A minibinder for a Roadblock/LAMTOR2 domain protein

A methionine projects from a helix of the target, a Roadblock/LAMTOR2 domain-containing protein from Methanobacterium, into a cluster of the binder's aromatic side chains. The 86-residue binder lays its helix across this surface and pairs its third strand with the edge of the target's sheet.

Target: MKPISEQINEVLQQMEYKSDILESYVIRKDGLIMTSSNPHVKNHMIAAMAASLINIGEKTLNDIGKDNLEKVLIKGEKLQIVIMGSSTVALVCAVESTANLGMVFLKMKRAVEKIFQIIKDAYID

Starting binder: DEDEEIIVEIDRIKTPNEAIFIIRMEGPGIQVIIIFKVKKKDDDDEDLEEWEEELKEEFKEWVKLFKKFLKQEEEELREERRERRQ

Modelled complex:
């Protein structure tokens, strides 16, 4: 059985294959970075910042109820950052500003579903 | 004053089982939309404007810092494009 991080990395590689996605990261909802598609990474700062964003929401909104990050779209001048959450993790993707966001959203939704299933299967009691 | 100004708006959409918070932020060269879903307790939630103002301030500071890192990533992309064209 492959390690969970390796299984997730394969999902990221498939999502990025022939796509406008430049880099991707998976972050736990507690803010820890699980894996990234590019291990060379100067770009862990974007993932770290995404984890910080989740922490801000959790710290502030937890008094109202159990919170989940659903989606983030960040539009910069040349890059866009898209974040999609599930109940346990968040997927972070960097794309060029010219990217077809519709296709990016579709690929990310499929990837998040696979990643959630991988994590869920690992916790089968 | 500052040459950057971040405007933050927070909207709430309430349903019987959850609240959806939509945070919209806009500043020079950056736009951010954040969506949180919060599964509410069955008790009446107090309307806490105090937490909303704190949330706006923290997201505003987050956006300022994130923009700095995003600019660095955009510069690296420009260098990669220049190398490919040569």
């Amino acid at each position: 059985m492959k390690p969970i991080s390796e299984q997730i990395n394969e999902v990221l590689q498939q999502m990025e294959y022939k796509s406008d996605i430049l880099e991707s990261y998976v972050i736990r909802k507690d803010g820890l970075i699980m894996t990234s598609s590019n291990p060379h990474v100067k770009n862990h700062m974007i993932a770290a910042m995404a984890a910080s964003l989740i922490n801000i929401g959790e710290k502030t909104l937890n008094d109202i109820g159990k919170d989940n990050l659903e989606k983030v779209l960040i539009k910069g001048e040349k890059l866009q950052i898209v974040i999609m959450g599930s109940s346990t993790v968040a997927l972070v993707c960097a794309v060029e500003s010219t990217a077809n966001l519709g296709m990016v959203f579709l690929k990310m939704k499929r990837a998040v579903e696979k990643i959630f299933q991988i994590i869920k299967d690992a916790y089968i009691d | 004053d500052e040459d950057e100004e971040i405007i933050v708006e927070i909207d709430r959409i309430k349903t019987p089982n959850e609240a959806i918070f939509i945070i919209r932020m806009e500043g020079p060269g950056i736009q951010v939309i954040i969506i949180f879903k919060v599964k509410k307790k069955d008790d009446d939630d107090e309307d806490l404007e105090e937490w909303e103002e704190e949330l706006k301030e923290e997201f505003k500071e987050w956006v300022k810092l994130f923009k700095k890192f995003l600019k660095q990533e955009e510069e690296e992309l420009r260098e990669e494009r220049r190398e490919r064209r040569q």

All structures and outcomes here come from computation, and real binding may differ. Replacements are always in the binder, and each variant is compared with the parent, the best design up to that point.

Is F69Q a better binder, a worse one or an equivalent? Equivalent, by prediction. Glutamine lies against target M45 and M49, the methionine in the aromatic cluster, just as phenylalanine does. A ring seems unnecessary here.

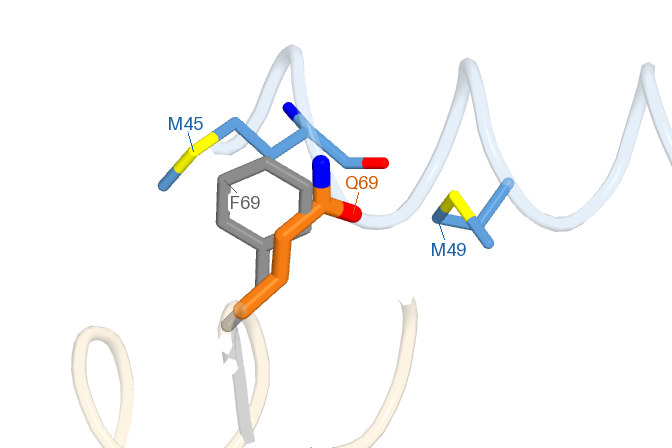
F69Q beside target M45 and M49, with the old side chain gray, the new one orange and target residues blue. Only one of the repeated predictions is pictured each time, with dashes for its possible hydrogen bonds; the text goes by what most predictions agree on, which may be fewer bonds.

What do Q31V, F36M, D45S and F69Y together do to binding strength? Predicted strength decreases. Binder V31 keeps the backbone hydrogen bond to target K75, and M36 still covers target G57, L61 and L69. However, Y69 loses target M49, S45 gives up a glancing touch on target I64, and binder V38 slips off target L61, G65 and D67. No single replacement can be blamed.

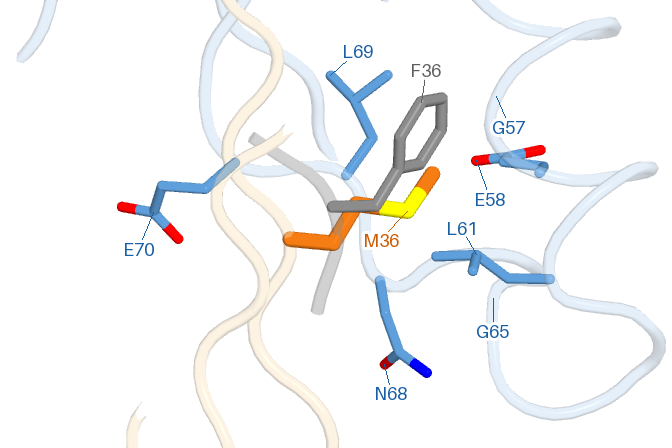
F36M with target G57, E58, L61, N68 and L69.

If the binder carried E58N, would binding get stronger? No, it is expected to stay about the same. Asparagine still rests on target I56 but loses the salt bridge to target K59, which apparently contributes little.

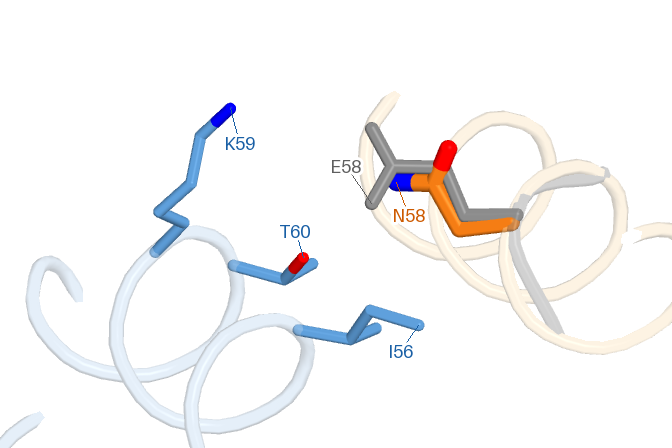
E58N with target I56, K59 and T60.

Does combining K41V, W51N, W62L and F69W strengthen, weaken or preserve binding? It preserves it, by the computed estimate. Binder L62 keeps target S52 and L53 but loses M49, I56 and I74. N51 trades some packing for a hydrogen bond to the backbone of target T60, W69 adds target A48, and V41 remains peripheral. Gains may offset losses, though the contacts do not clearly explain such tolerance.

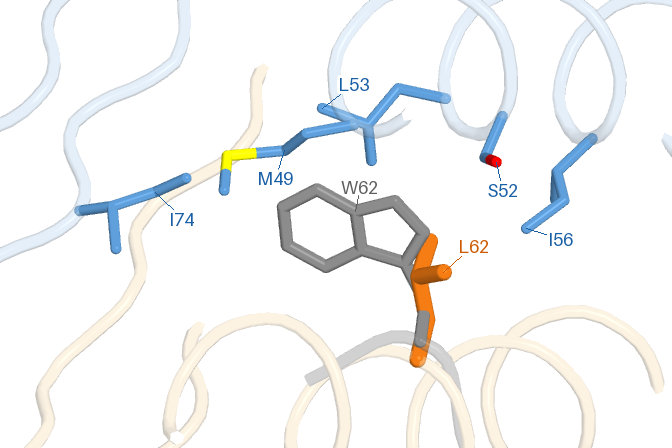
W62L with target M49, S52, L53, I56 and I74.

With F36T, would the binder hold on more firmly? No, less firmly, according to the prediction. The phenylalanine ring covers target G57, L61 and L69, and glycine's lack of a side chain leaves room for it. Threonine forms a hydrogen bond to the backbone of target N68 but abandons that packing, probably a poor exchange.

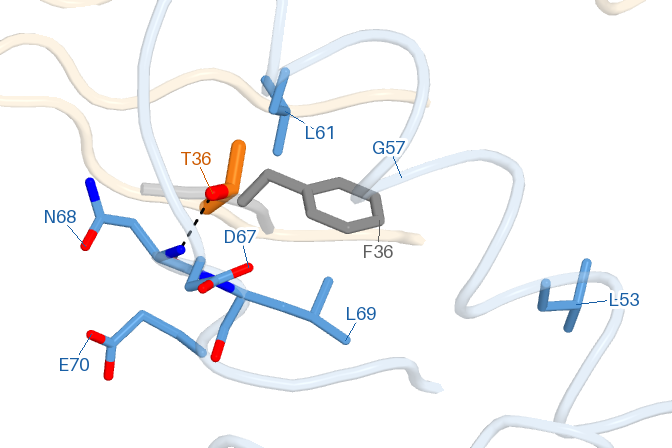
F36T with target G57, L61, N68 and L69.

Does a variant with F21L, F66L, L70M and E73D bind better or worse than the parent? Neither, as modelled. Binder L21 keeps target L61 but loses I64, while L66 keeps target M49 and I74 but loses I81. M70 still covers target I81 and adds I74. The shorter D73 gives up the hydrogen bond to target N43, but no longer sits close to the like charge of target E23.

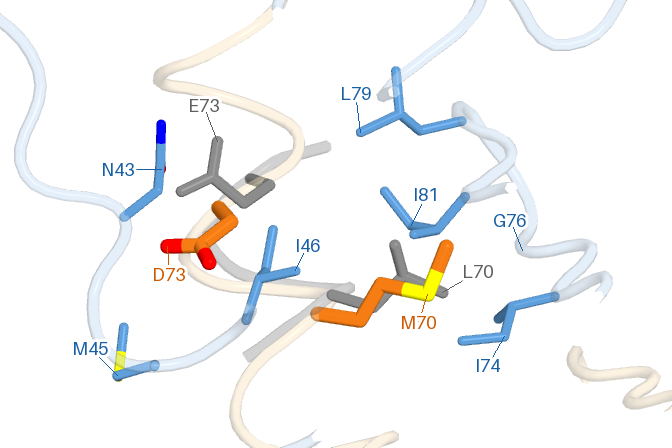
L70M and E73D with target N43, I46, I74, L79 and I81.

How does L65A rate: better, worse or equivalent? It is computed to be equivalent. Leucine leans on target M49, whereas alanine only brushes it. Binder W62 and F66 also cover that methionine, which may make the leucine dispensable.

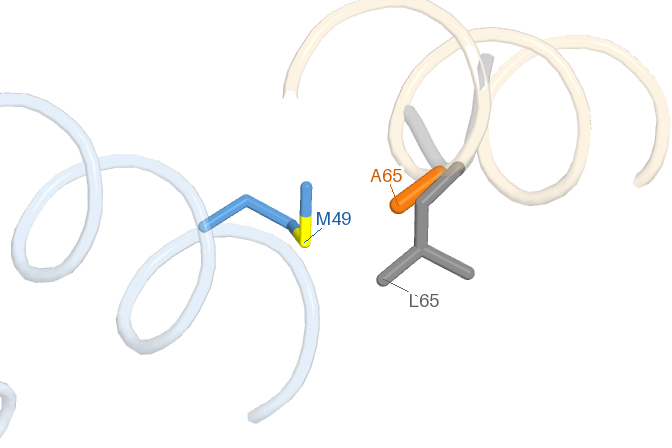
L65A beside target M49.

What is the impact of F21A, F36M, E58V and L70M? Predicted binding weakens. Binder A21 no longer reaches target L61 or I64, V58 cannot form the salt bridge to target K59, and M70 loses target I81. M36 keeps the ring's partners, but the binder shifts on the target. Thinner packing around target L61 may contribute, although the replacements cannot be separated.

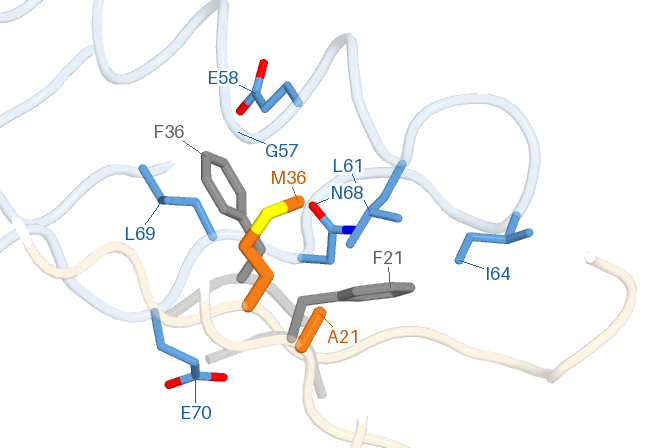
F36M and F21A with target G57, L61, I64 and L69.

Would E73F make binding stronger? Yes, it is predicted to. Glutamate forms a hydrogen bond with target N43 and touches I46, but sits near the negative charge of target E23. Phenylalanine removes that charge and settles among target N43, I46, L79, I81 and A94. Since aspartate brought no gain in its combination, filling this largely hydrophobic pocket is the likelier benefit. This variant becomes the parent.

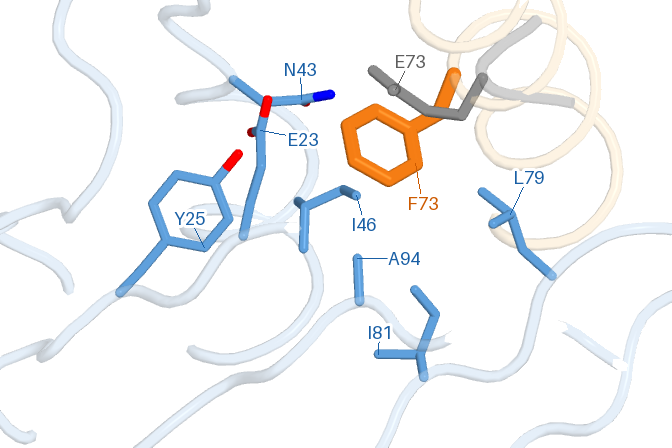
E73F with target E23, N43, I46, L79, I81 and A94.

What is the best estimate for E46I: stronger, weaker or preserved binding? Preserved, by prediction. Isoleucine reaches target I64, where glutamate had no lasting contact. Meanwhile, binder K39 and K41 lose backbone hydrogen bonds to target K66 and I64, perhaps cancelling the gain.

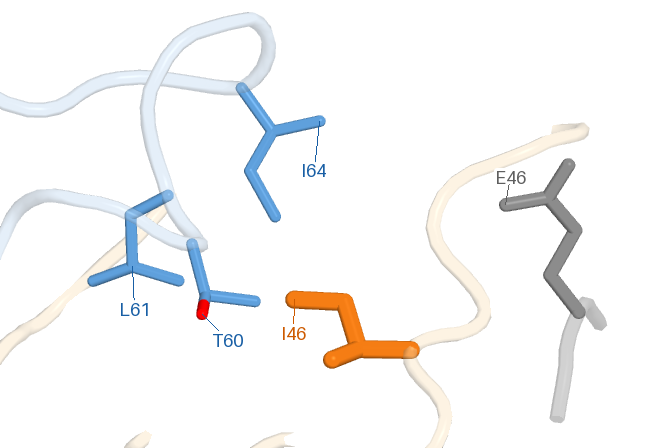
E46I with target T60, L61 and I64, the old binder overlaid on the new pose.

Would Q31E, K41E, L77V and E80G give a firmer hold? No, the expected hold is about as firm as before. Binder E31 keeps its backbone bond to target K75, and V77 retains leucine's contacts with target L22, E23 and L79. E41 loses the backbone bond to target I64. G80 sheds both a hydrogen bond to target N38 and a charge near target E23, changes that may balance.

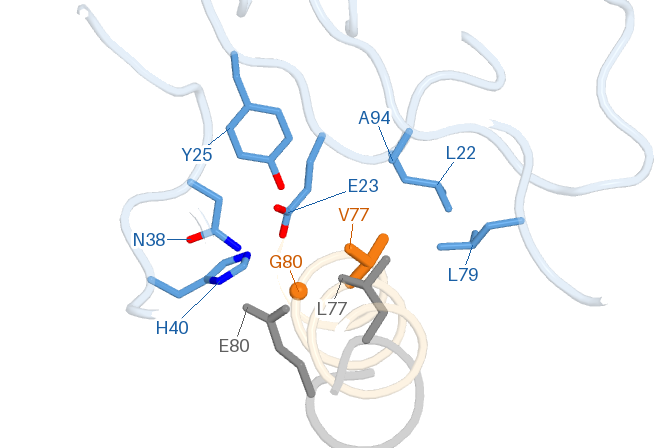
L77V and E80G with target L22, E23, N38 and L79.

Does L48F bind better or worse than the parent? Neither, in the prediction. This helix position makes no lasting target contact with either side chain, so the added bulk has nothing to grip.

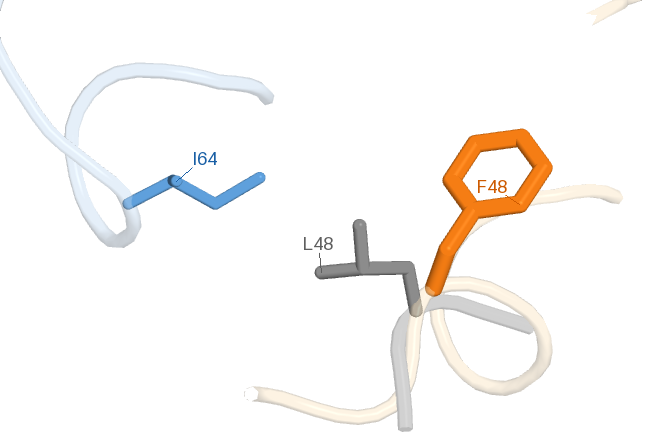
L48F with target I64.

Is a variant with I34M, V38A, F69Y and L70F better, worse or equivalent? Better, as computed. On the binder's strand, the longer, flexible M34 keeps target L53 and V72 and adds G57 and L69, while A38 retains only target I64. On the helix, Y69 keeps target M45 and M49, and F70 extends from target I81 to G76 and L79. Fuller hydrophobic packing plausibly outweighs the losses, but the credit belongs to the set. It is carried forward as the parent.

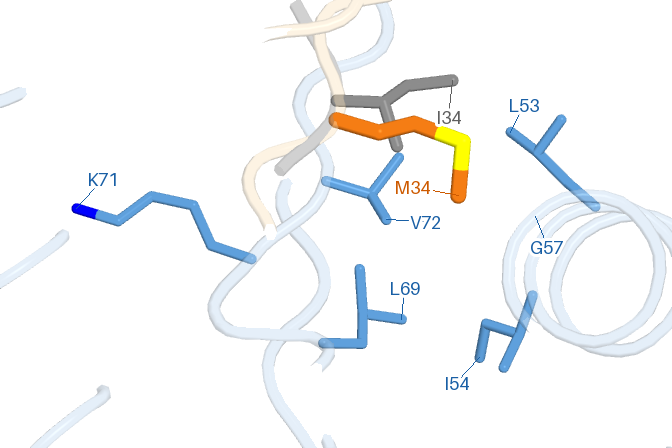
I34M with target L53, G57, L69 and V72.

How does F66I affect binding strength? Predicted strength falls sharply. Phenylalanine spans target M49, I74 and I81, linking the target's helix and sheet. Isoleucine keeps M49 and gains L53 but loses both sheet residues. Leucine, tolerated in an earlier combination, still reached target I74, so reach and shape may matter more than aromaticity.

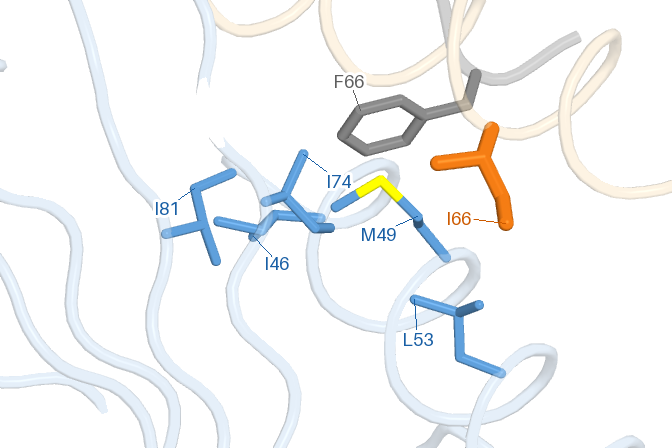
F66I with target M49, L53, I74 and I81.

If the binder carried Q31E alone, would binding strengthen? No, it is expected to remain about the same. The backbone hydrogen bond to target K75 persists, and glutamate also lies against that lysine without forming a salt bridge. This position seems to work mainly through its backbone.

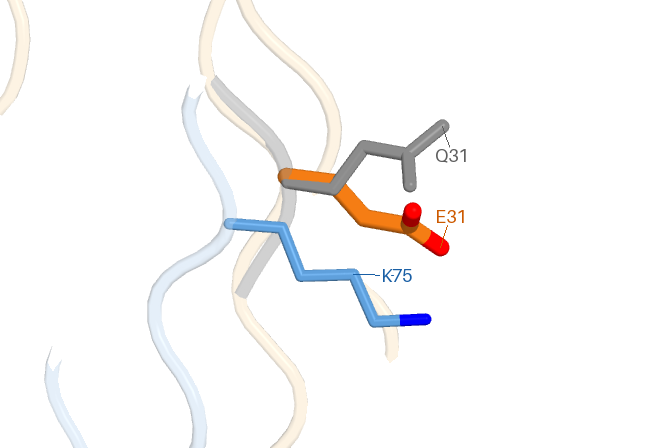
Q31E beside target K75.

Do F66W, L77T, R78E and R81L strengthen, weaken or preserve binding? They weaken it, by the computed estimate. Binder W66 keeps the phenylalanine's partners and adds target I46. E78 turns a like-charge pairing with target K78 into a salt bridge, T77 stays on target L79, and L81 adds target E96. These contacts look favorable and do not explain the decline. Crowding by tryptophan is possible but unproven.

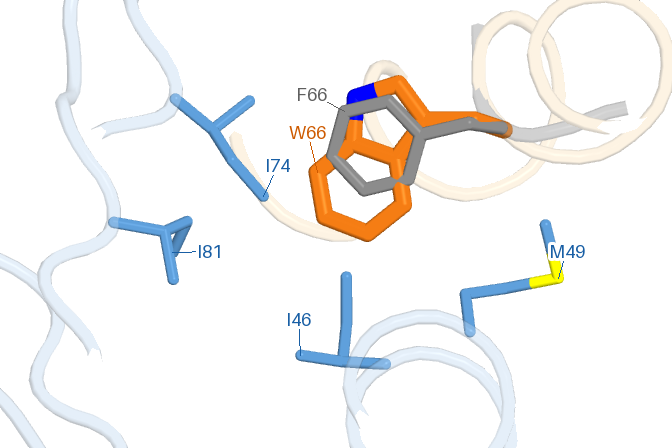
F66W with target I46, M49, I74 and I81.

With I30F, I35L, K37Q and E74Q, would the binder hold more firmly? No, the modelled hold is less firm. Binder L35 and Q37 keep the backbone pairing with target N68, E70 and K71, though L35 stops packing against K71. F30 still only grazes the target, and Q74 stays on target L79. Leucine suits strands less well than isoleucine, and Q37 removes a positive charge beside target E70. Either could contribute, but neither is isolated.

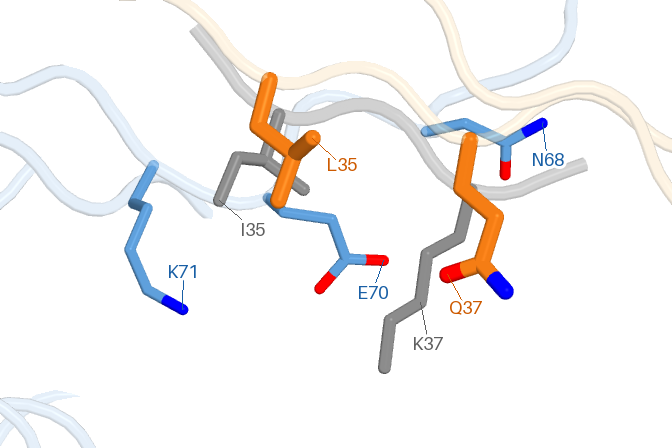
I35L and K37Q with target N68, E70 and K71.

The best design carries I34M, V38A, F69Y, L70F and E73F, and is predicted to bind far better than the starting binder, with a confidently modelled interface.

Final binder: DEDEEIIVEIDRIKTPNEAIFIIRMEGPGIQVIMIFKAKKKDDDDEDLEEWEEELKEEFKEWVKLFKKYFKQFEEELREERRERRQ

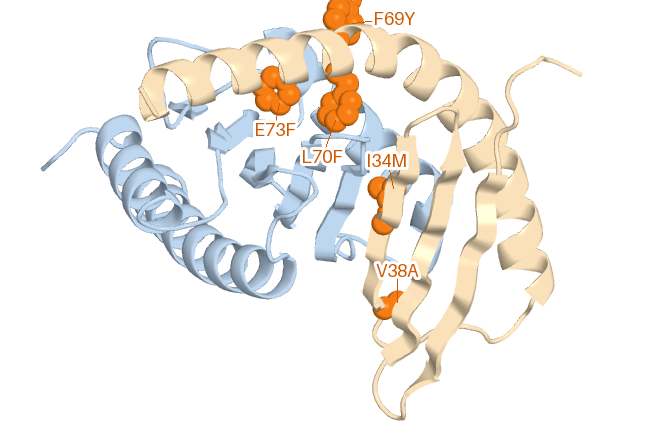
The final complex, with the target pale blue, the binder pale orange and side chains that differ from the start as orange spheres.

For this target, the predictions favor a paired strand flanked by well-fitted hydrophobic side chains. Binder positions 31, 33, 35 and 37 supply backbone hydrogen bonds to the target's edge from N68 to K75. The clearest side-chain preferences are for phenylalanine at binder 36, over target G57, L61 and L69; at 66, across target M49, I74 and I81; and at 73, in the pocket of target I46, L79, I81 and A94. Methionine at binder 34 and phenylalanine at 70 extend the packing, though their support comes from a combined variant.

Binder positions 48, 58, 65 and 69 appear more forgiving, and extra contacts or salt bridges do not reliably help. The predictions argue against a small polar residue at binder 36, isoleucine at 66, and an acid at 73, where the target offers a hydrophobic pocket beside a negative charge.